Substitutions in a minibinder against a WXG100 family protein

The surface that the binder covered was a long, mostly helical stretch of leucines, isoleucines, methionines and aromatic rings, interspersed with charged side chains. It belonged to a WXG100 family type VII secretion target from Streptosporangium, and the 93-residue binder laid two helices along it. All structures and binding effects were predicted by computer, not measured.

The target: MVIYDGYEVDPQALRQRATAFTAAGTTLEDAKGRLKAALAAGGSPWGDDQYGKRFEKGYEPLMQAILQKLDESVEALHEIKRGLDVMATRYEEADRQSTVRP

The starting binder: SKAFFEALKDVFKEVKKAQKNAREASEEIIEEISGKKLRKKLRKAQEEFEEIVEELIELFEELPENFEKEAKAIVDLLDLDDFRLEFFEELEN

Predicted starting complex, target first:
Amino acid sequence: MVIYDGYEVDPQALRQRATAFTAAGTTLEDAKGRLKAALAAGGSPWGDDQYGKRFEKGYEPLMQAILQKLDESVEALHEIKRGLDVMATRYEEADRQSTVRP
Amino acid sequence: SKAFFEALKDVFKEVKKAQKNAREASEEIIEEISGKKLRKKLRKAQEEFEEIVEELIELFEELPENFEKEAKAIVDLLDLDDFRLEFFEELEN
Repeated sequence: MVIYDGYEVDPQALRQRATAFTAAGTTLEDAKGRLKAALAAGGSPWGDDQYGKRFEKGYEPLMQAILQKLDESVEALHEIKRGLDVMATRYEEADRQSTVRP
Repeated sequence: SKAFFEALKDVFKEVKKAQKNAREASEEIIEEISGKKLRKKLRKAQEEFEEIVEELIELFEELPENFEKEAKAIVDLLDLDDFRLEFFEELEN
């Protein structure tokens, strides 16, 4: 496979489009923060009696799994953004070596 | 509490939104790059993100089932014979 330099993409436009993944990651980070704050707001959401404690034991592993997957989702978005930035940098370097930019 | 459940619903909604926005951004970029190797790499990375999100959605879908399971267990505990027996045993201890 051969990449068509200069014609394929404007590196600045690529970097700008890559910010969509950062924005999506920020959205998930903010939502995670609100969930963690609600979890930390004191007491069991189900109450502090024997029934509330039973619900707490049932949901706790799922909550931890959800928080972990949120973190993995954010990291995956950051990986995409970082890869696109690397690509943009490589196009900028190739452009500097071979053509004059407007 | 009510705040907790609203936070859960909010997170689920934002996950779906982030998934859609990332997918649209990937498709737009793929249409603009002409290198097959670069398009394949981006598709792969987007697919990996989508798989993580699908697992996350499955975890959210387990929450109602978990609620129903625990609610049923509590209803079984509130069966007059079982509830009465368990309740009085706890008071005596």

Each trial made two substitutions in the reference, the best binder so far, which at first was the starting design.

Trial 1. We began with glutamate 14 to glutamine and serine 34 to glutamate. Glu14 lay against target Thr27 and Ala31, while Ser34, in a loop, only grazed the target. With these substitutions, binding would probably have been untouched. Gln14 kept both contacts, suggesting that they needed no charge.

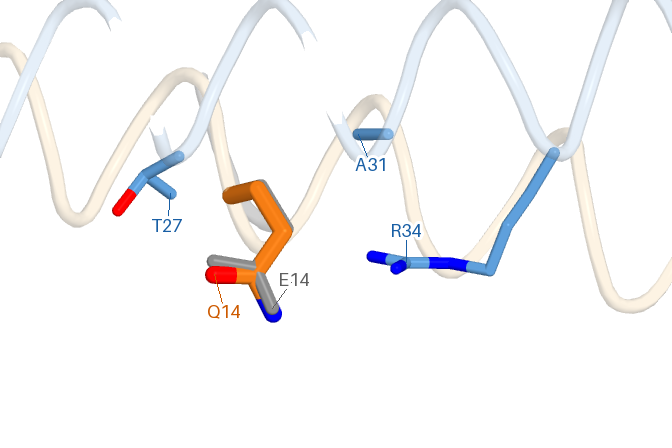
Glutamate 14 (gray) to glutamine (orange), with target Thr27, Ala31 and Arg34 (blue). Only one of the repeated predictions is pictured each time, with dashes for its possible hydrogen bonds; the discussion ignores those that don't recur across predictions.

Trial 2. Next came glutamine 46 to histidine and phenylalanine 83 to tyrosine. Gln46 brushed target Phe21 and Ile80; Phe83 had no lasting contact. In this variant, predicted recognition was poorer than in the reference. His46 brushed only Ile80 and Tyr83 stayed free, so the contacts explained little.

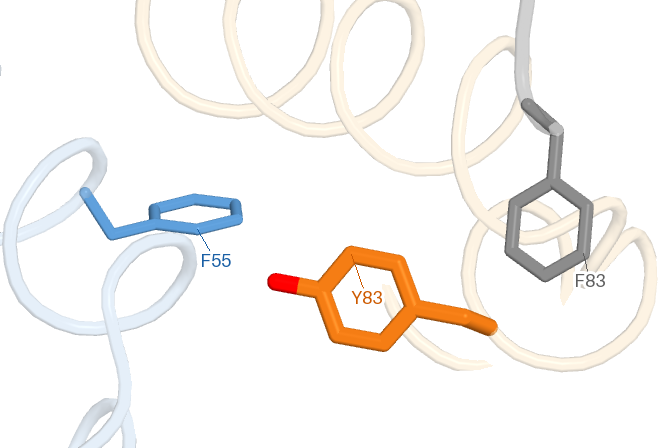
Phenylalanine 83 to tyrosine, with target Phe55 and the old binder overlaid on the new pose.

Trial 3. Lysine 37 to tyrosine accompanied alanine 73 to tyrosine. Only Ala73 reached the target, lightly, at Arg54. The prediction classed the pair as affinity-neutral. Tyr37 found no partner, and Tyr73 leaned on Arg54 and hydrogen-bonded to it without evident benefit.

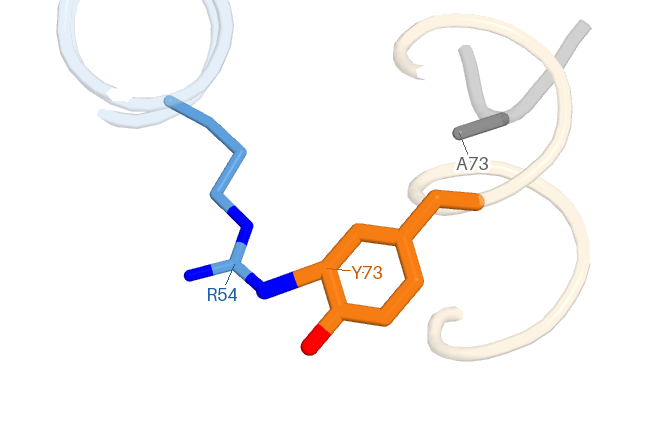
Alanine 73 to tyrosine, beside target Arg54.

Trial 4. Phenylalanine 5 to leucine came with glycine 35 to leucine. Phe5 rested on target Trp46; Gly35 sat in a loop, clear of the target. What the pair produced was weaker predicted binding. Leu5 lost contact, while Leu35 reached target Tyr91. Losing either the aromatic ring or the loop's flexible glycine may have been responsible.

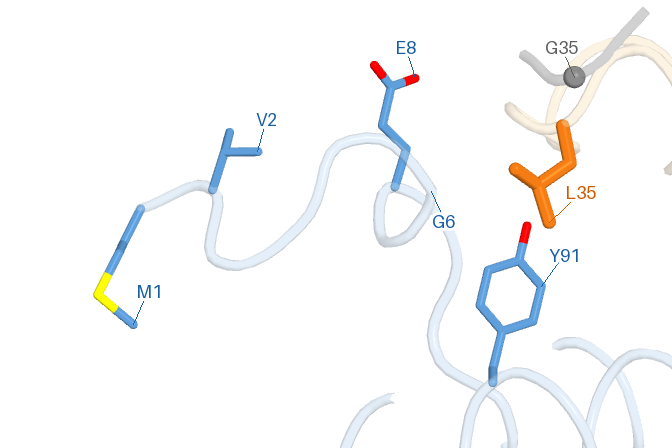
Glycine 35 to leucine, with target Met1, Val2, Gly6, Glu8 and Tyr91.

Trial 5. Here we had alanine 7 to threonine and leucine 56 to tryptophan. Ala7 touched target Leu35, and Leu56, in the second helix, met target Ile66, Lys69 and Leu70. According to the prediction, the binder became far worse at holding the target. Thr7 met target Ala38 instead, and Trp56 kept leucine's partners, but distant contacts disappeared. Perhaps the large ring pried the helices apart.

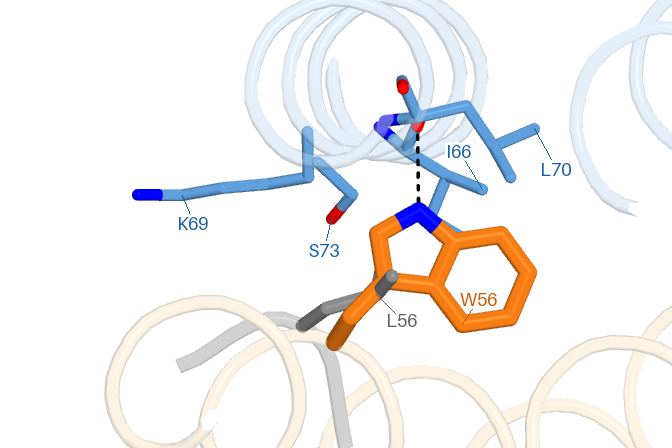
Leucine 56 to tryptophan, with target Ile66, Lys69, Leu70 and Ser73.

Trial 6. Glutamate 32 to leucine was paired with isoleucine 57 to methionine. Glu32 formed a salt bridge with target Arg17; Ile57 lay outside the interface. Had both been made, binding would probably have stayed about the same. Leu32 touched target Ala13 instead and Met57 stayed outside, so that bridge appeared dispensable.

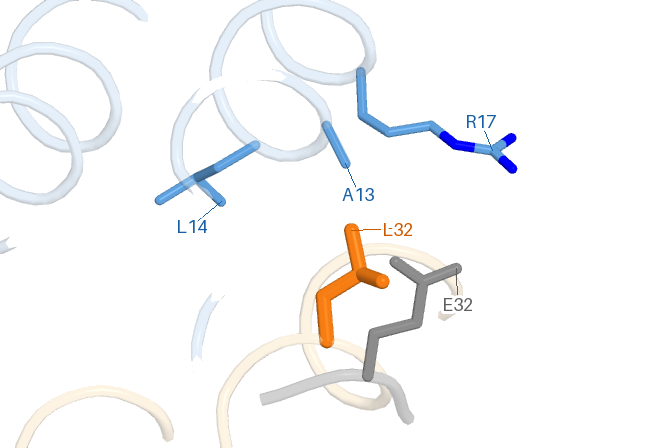
Glutamate 32 to leucine, near target Ala13, Leu14 and Arg17.

Trial 7. Serine 34 to lysine and leucine 56 to aspartate altered the grazing loop and the side chain against target Ile66, Lys69 and Leu70. Predicted recognition was far poorer than in the reference. Lys34 remained peripheral, while Asp56 retained only Lys69. A carboxylate, costly to strip of water, probably suited this oily patch badly.

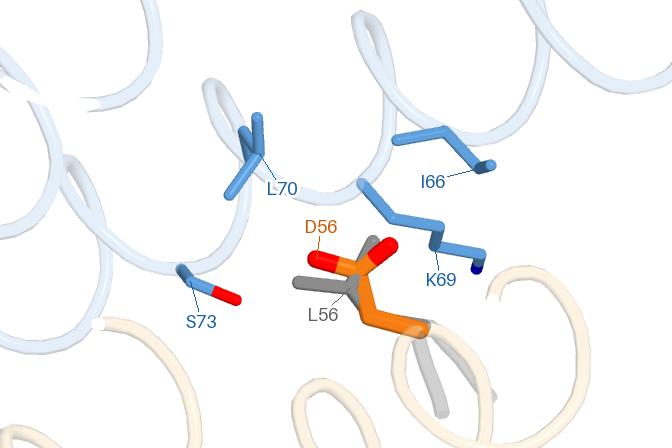
Leucine 56 to aspartate, with target Ile66, Lys69, Leu70 and Ser73.

Trial 8. Then came valine 15 to phenylalanine and glutamate 62 to glutamine. Val15 sat against target Leu28, and Glu62 against target Leu62. The computed classification was strongly affinity-reducing. The binder could not be placed reliably, so crowding by the new ring was only a guess.

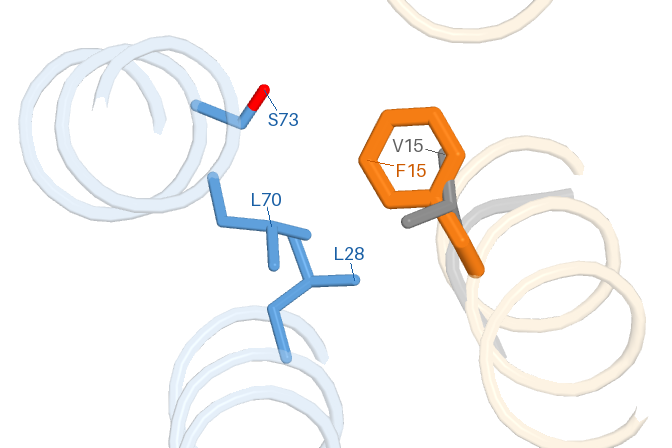
Valine 15 to phenylalanine, with target Leu28, Leu70 and Ser73.

Trial 9. Leucine 56 to tryptophan returned, now with alanine 71 to asparagine. Leu56 occupied the patch around target Leu70, and Ala71 skimmed target Phe55. What this produced was much weaker predicted binding. Asn71 settled against Phe55 and Trp56 hydrogen-bonded to the backbone of target Ile66, but binder Asn66 lost its hydrogen bond to target Gly58. Tryptophan's bulk, shared with trial 5, was the likelier cause.

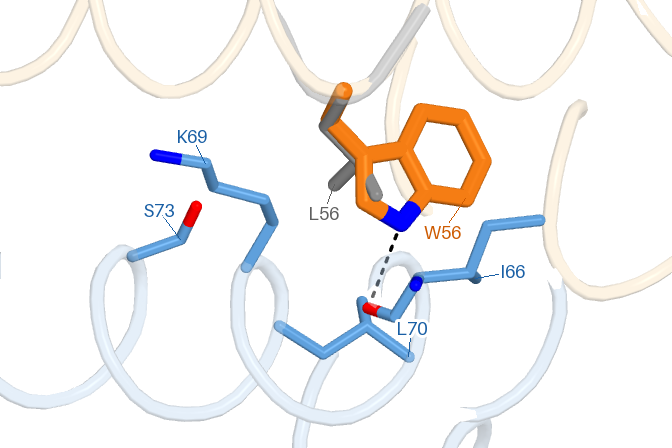
Leucine 56 to tryptophan, beside target Ile66, Lys69, Leu70 and Ser73.

Trial 10. Phenylalanine 49 to asparagine joined isoleucine 52 to histidine. Phe49 covered target Ser73, Ala76 and Leu77, and Ile52 met target Glu72 and Ser73. According to the prediction, the pair made the binder much worse at holding the target. No trustworthy complex emerged, plausibly because polar groups had replaced the second helix's hydrophobic center.

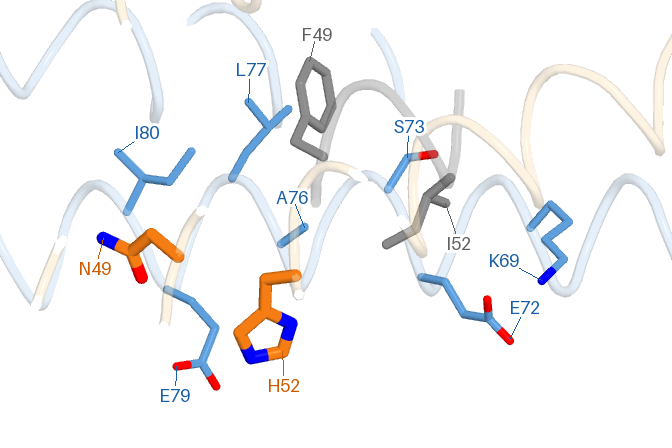
Phenylalanine 49 to asparagine and isoleucine 52 to histidine, overlaid on the earlier pose near target Glu72, Ser73, Ala76 and Leu77.

Trial 11. In the first helix we had alanine 25 to aspartate and isoleucine 29 to aspartate. Both original residues touched target Phe21, and Ile29 also reached target Leu14, Arg17 and Leu84. With these substitutions, binding would probably have been severely compromised. The binder's placement became uncertain; presumably this largely nonpolar surface could not accommodate the charges, despite Arg17.

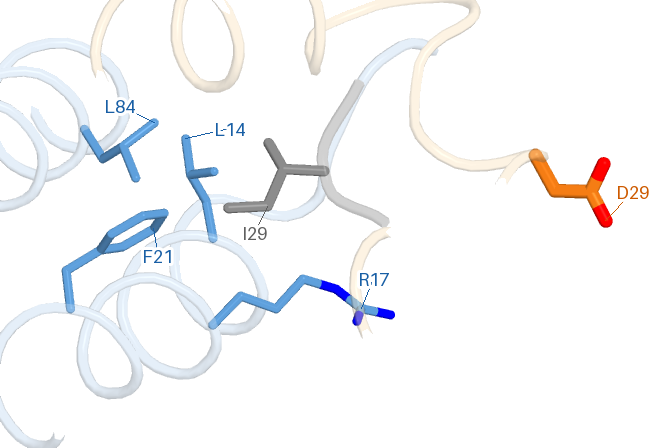
Isoleucine 29 to aspartate, overlaid on the earlier pose with target Leu14, Arg17, Phe21 and Leu84.

Trial 12. Glutamine 46 to valine accompanied leucine 63 to methionine. Gln46 skimmed target Phe21 and Ile80, while Leu63 nestled among target Leu62, Met63 and Ile66. Modelled recognition fell far below that of the reference. Val46 grazed Ile80, and the new methionine met target Tyr59 and Leu62. Leucine's branched shape may have fitted better, although both trials that replaced Gln46 had lost ground.

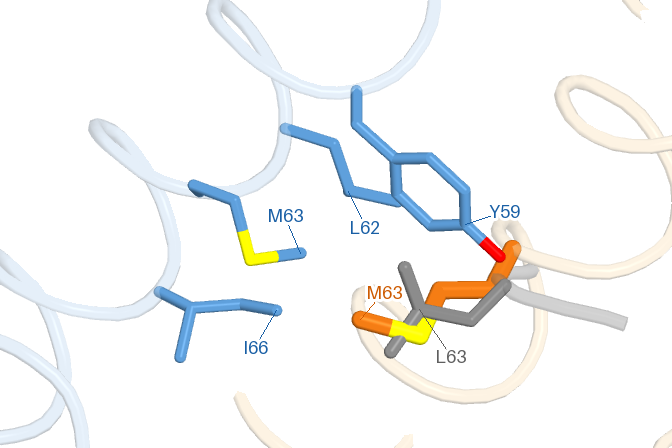
Leucine 63 to methionine, with target Tyr59, Leu62, Met63 and Ile66.

Trial 13. Aspartate 10 to phenylalanine came with alanine 73 to proline. Asp10 formed a salt bridge with target Arg34, and Ala73 brushed target Arg54. The prediction classed the pair as affinity-enhancing, and it became the reference. Phe10 lay on target Ala31 and Arg34, Pro73 made no lasting contact, and binder Glu70 lost its bridge to Arg54. The contacts did not settle which substitution helped, or why.

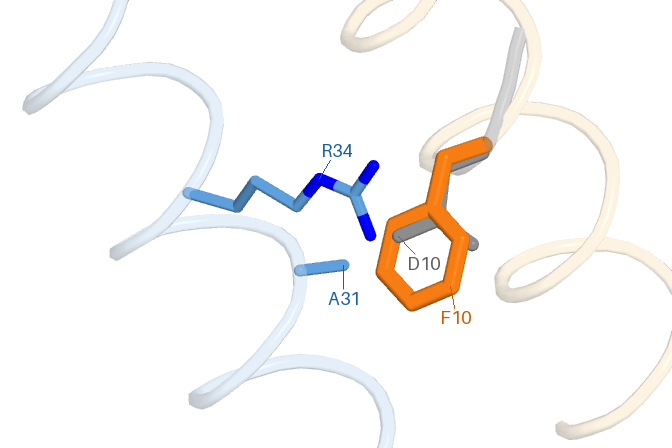
Aspartate 10 to phenylalanine, beside target Ala31 and Arg34.

Trial 14. Next were phenylalanine 10 to tryptophan and glutamate 32 to glutamine. Phe10 covered target Ala31 and Arg34, and Glu32 paired with target Arg17. What they produced was essentially unaltered predicted binding. Trp10 kept the same partners and Gln32 gave up the salt bridge, which again seemed optional.

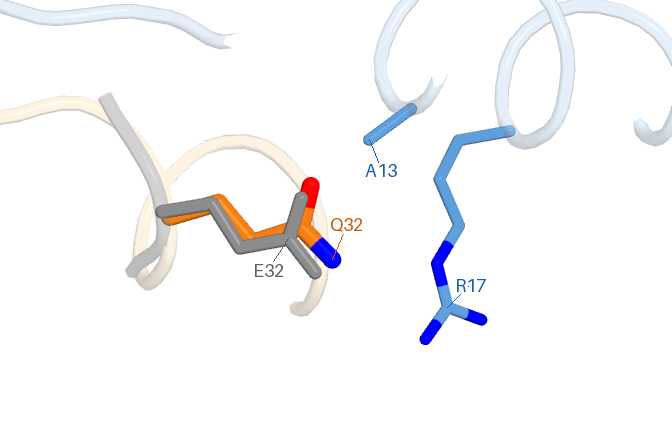
Glutamate 32 to glutamine, near target Ala13 and Arg17.

Trial 15. Serine 1 to methionine joined valine 75 to proline. Ser1 lightly touched target Pro45 and Trp46; Val75 had no steady partner. According to the prediction, the binder held the target no better or worse. Met1 rested on Trp46 and made a backbone hydrogen bond with Pro45, while Pro75 stayed free. Contacts at a mobile chain end may have been worth little.

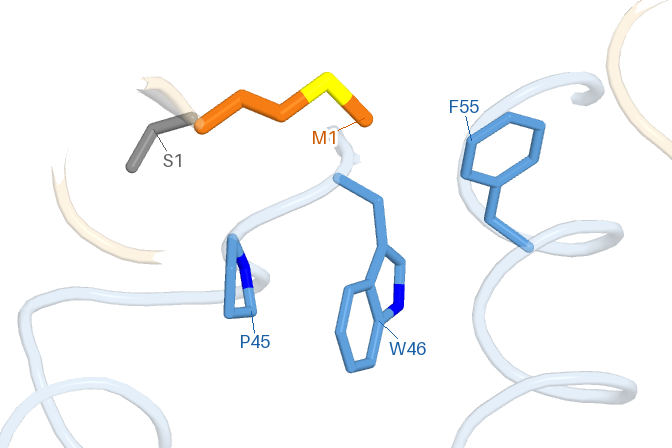
Serine 1 to methionine, with target Pro45, Trp46 and Phe55.

Trial 16. Leucine 38 to aspartate was paired with leucine 56 to isoleucine. Leu38 touched target Met87, and Leu56 target Ile66, Lys69 and Leu70. Had both been made, binding would probably have improved, so this became the reference. Asp38 kept Met87 and added a salt bridge to target Arg90 and a hydrogen bond to target Tyr91. Ile56 held Lys69 and Leu70. The polar bonds offered a plausible reason, but isoleucine's shape could also have contributed.

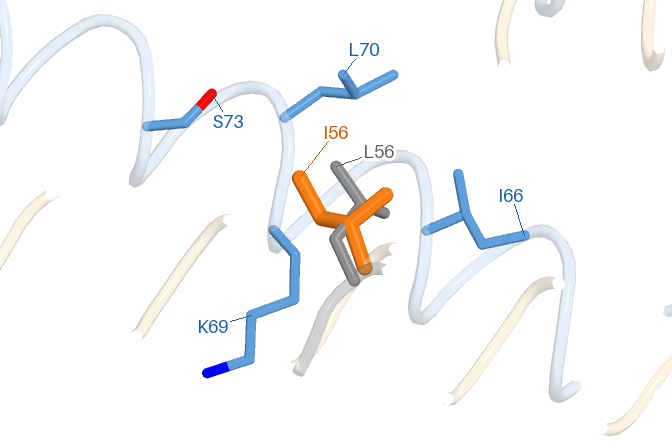
Leucine 56 to isoleucine, with target Ile66, Lys69, Leu70 and Ser73.

Trial 17. Then came phenylalanine 4 to isoleucine and proline 73 to histidine. Phe4 sat among target Leu39, Pro45, Trp46 and Met63, and Pro73 now grazed target Arg54. Predicted recognition roughly equalled that of the reference. Ile4 met target Ala38 and Leu39, and His73 found no partner. Binder Ala7 and Leu8 closed onto target Leu35, perhaps compensating for the missing ring.

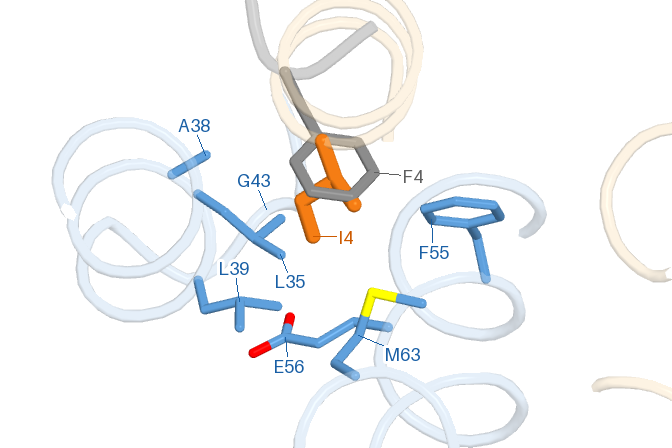
Phenylalanine 4 to isoleucine, with target residues including Leu35, Ala38, Leu39 and Met63.

Trial 18. Phenylalanine 10 to asparagine accompanied asparagine 66 to valine. Phe10 leaned on target Arg34, and Asn66 on target Gly58 and Leu62. The computed classification was affinity-neutral. Asn10 scarcely reached the target, while Val66 kept both partners and added target Tyr59. Either the ring was unnecessary or valine offset its loss.

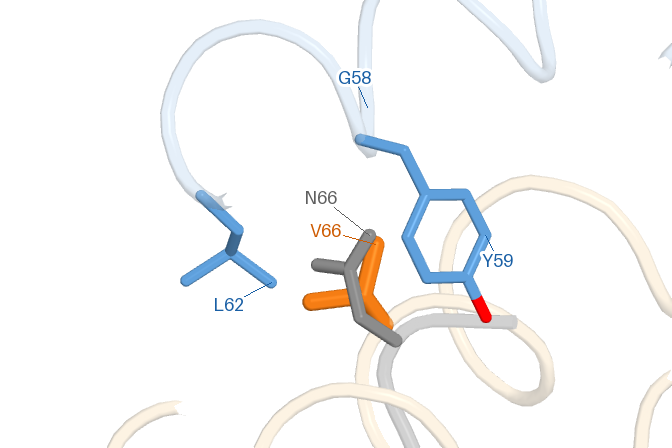
Asparagine 66 to valine, with target Gly58, Tyr59 and Leu62.

The best design overall came from trial 16. It carried Phe10, Asp38, Ile56 and Pro73, had a confidently modelled interface, and was predicted to bind better than the start.

Its sequence: SKAFFEALKFVFKEVKKAQKNAREASEEIIEEISGKKDRKKLRKAQEEFEEIVEEIIELFEELPENFEKEAKPIVDLLDLDDFRLEFFEELEN

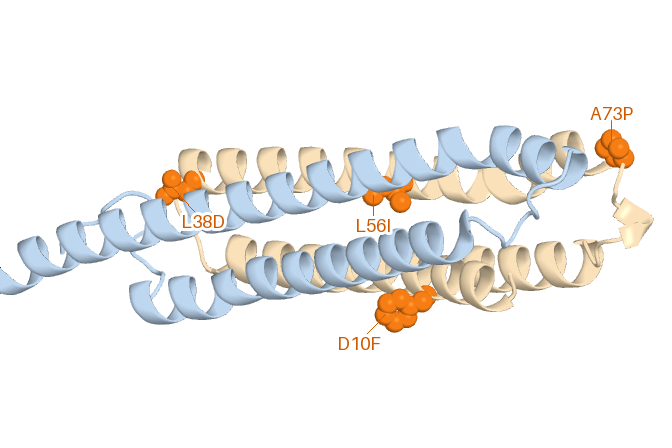
The final complex, with the target pale blue, the binder pale orange and the substituted side chains as orange spheres.

So what did this target want? The predictions favored a closely fitted hydrophobic stripe along two binder helices: Val15 against target Leu28, Ala25 and Ile29 against target Phe21, Phe49 and Ile52 around target Ser73, leucine or isoleucine at 56 against target Leu70, and Leu63 against target Met63. Because substitutions came in pairs, each assignment remained an inference.

Toward the edge, they favored a design with aspartate at 38, facing target Arg90 and Tyr91, and tolerated varied side chains at binder positions 10, 32 and 73. They counselled caution in replacing the binder's Phe5, Gly35 or Gln46. Above all, they favored keeping large rings away from binder positions 15 and 56, and charged or polar groups out of the stripe.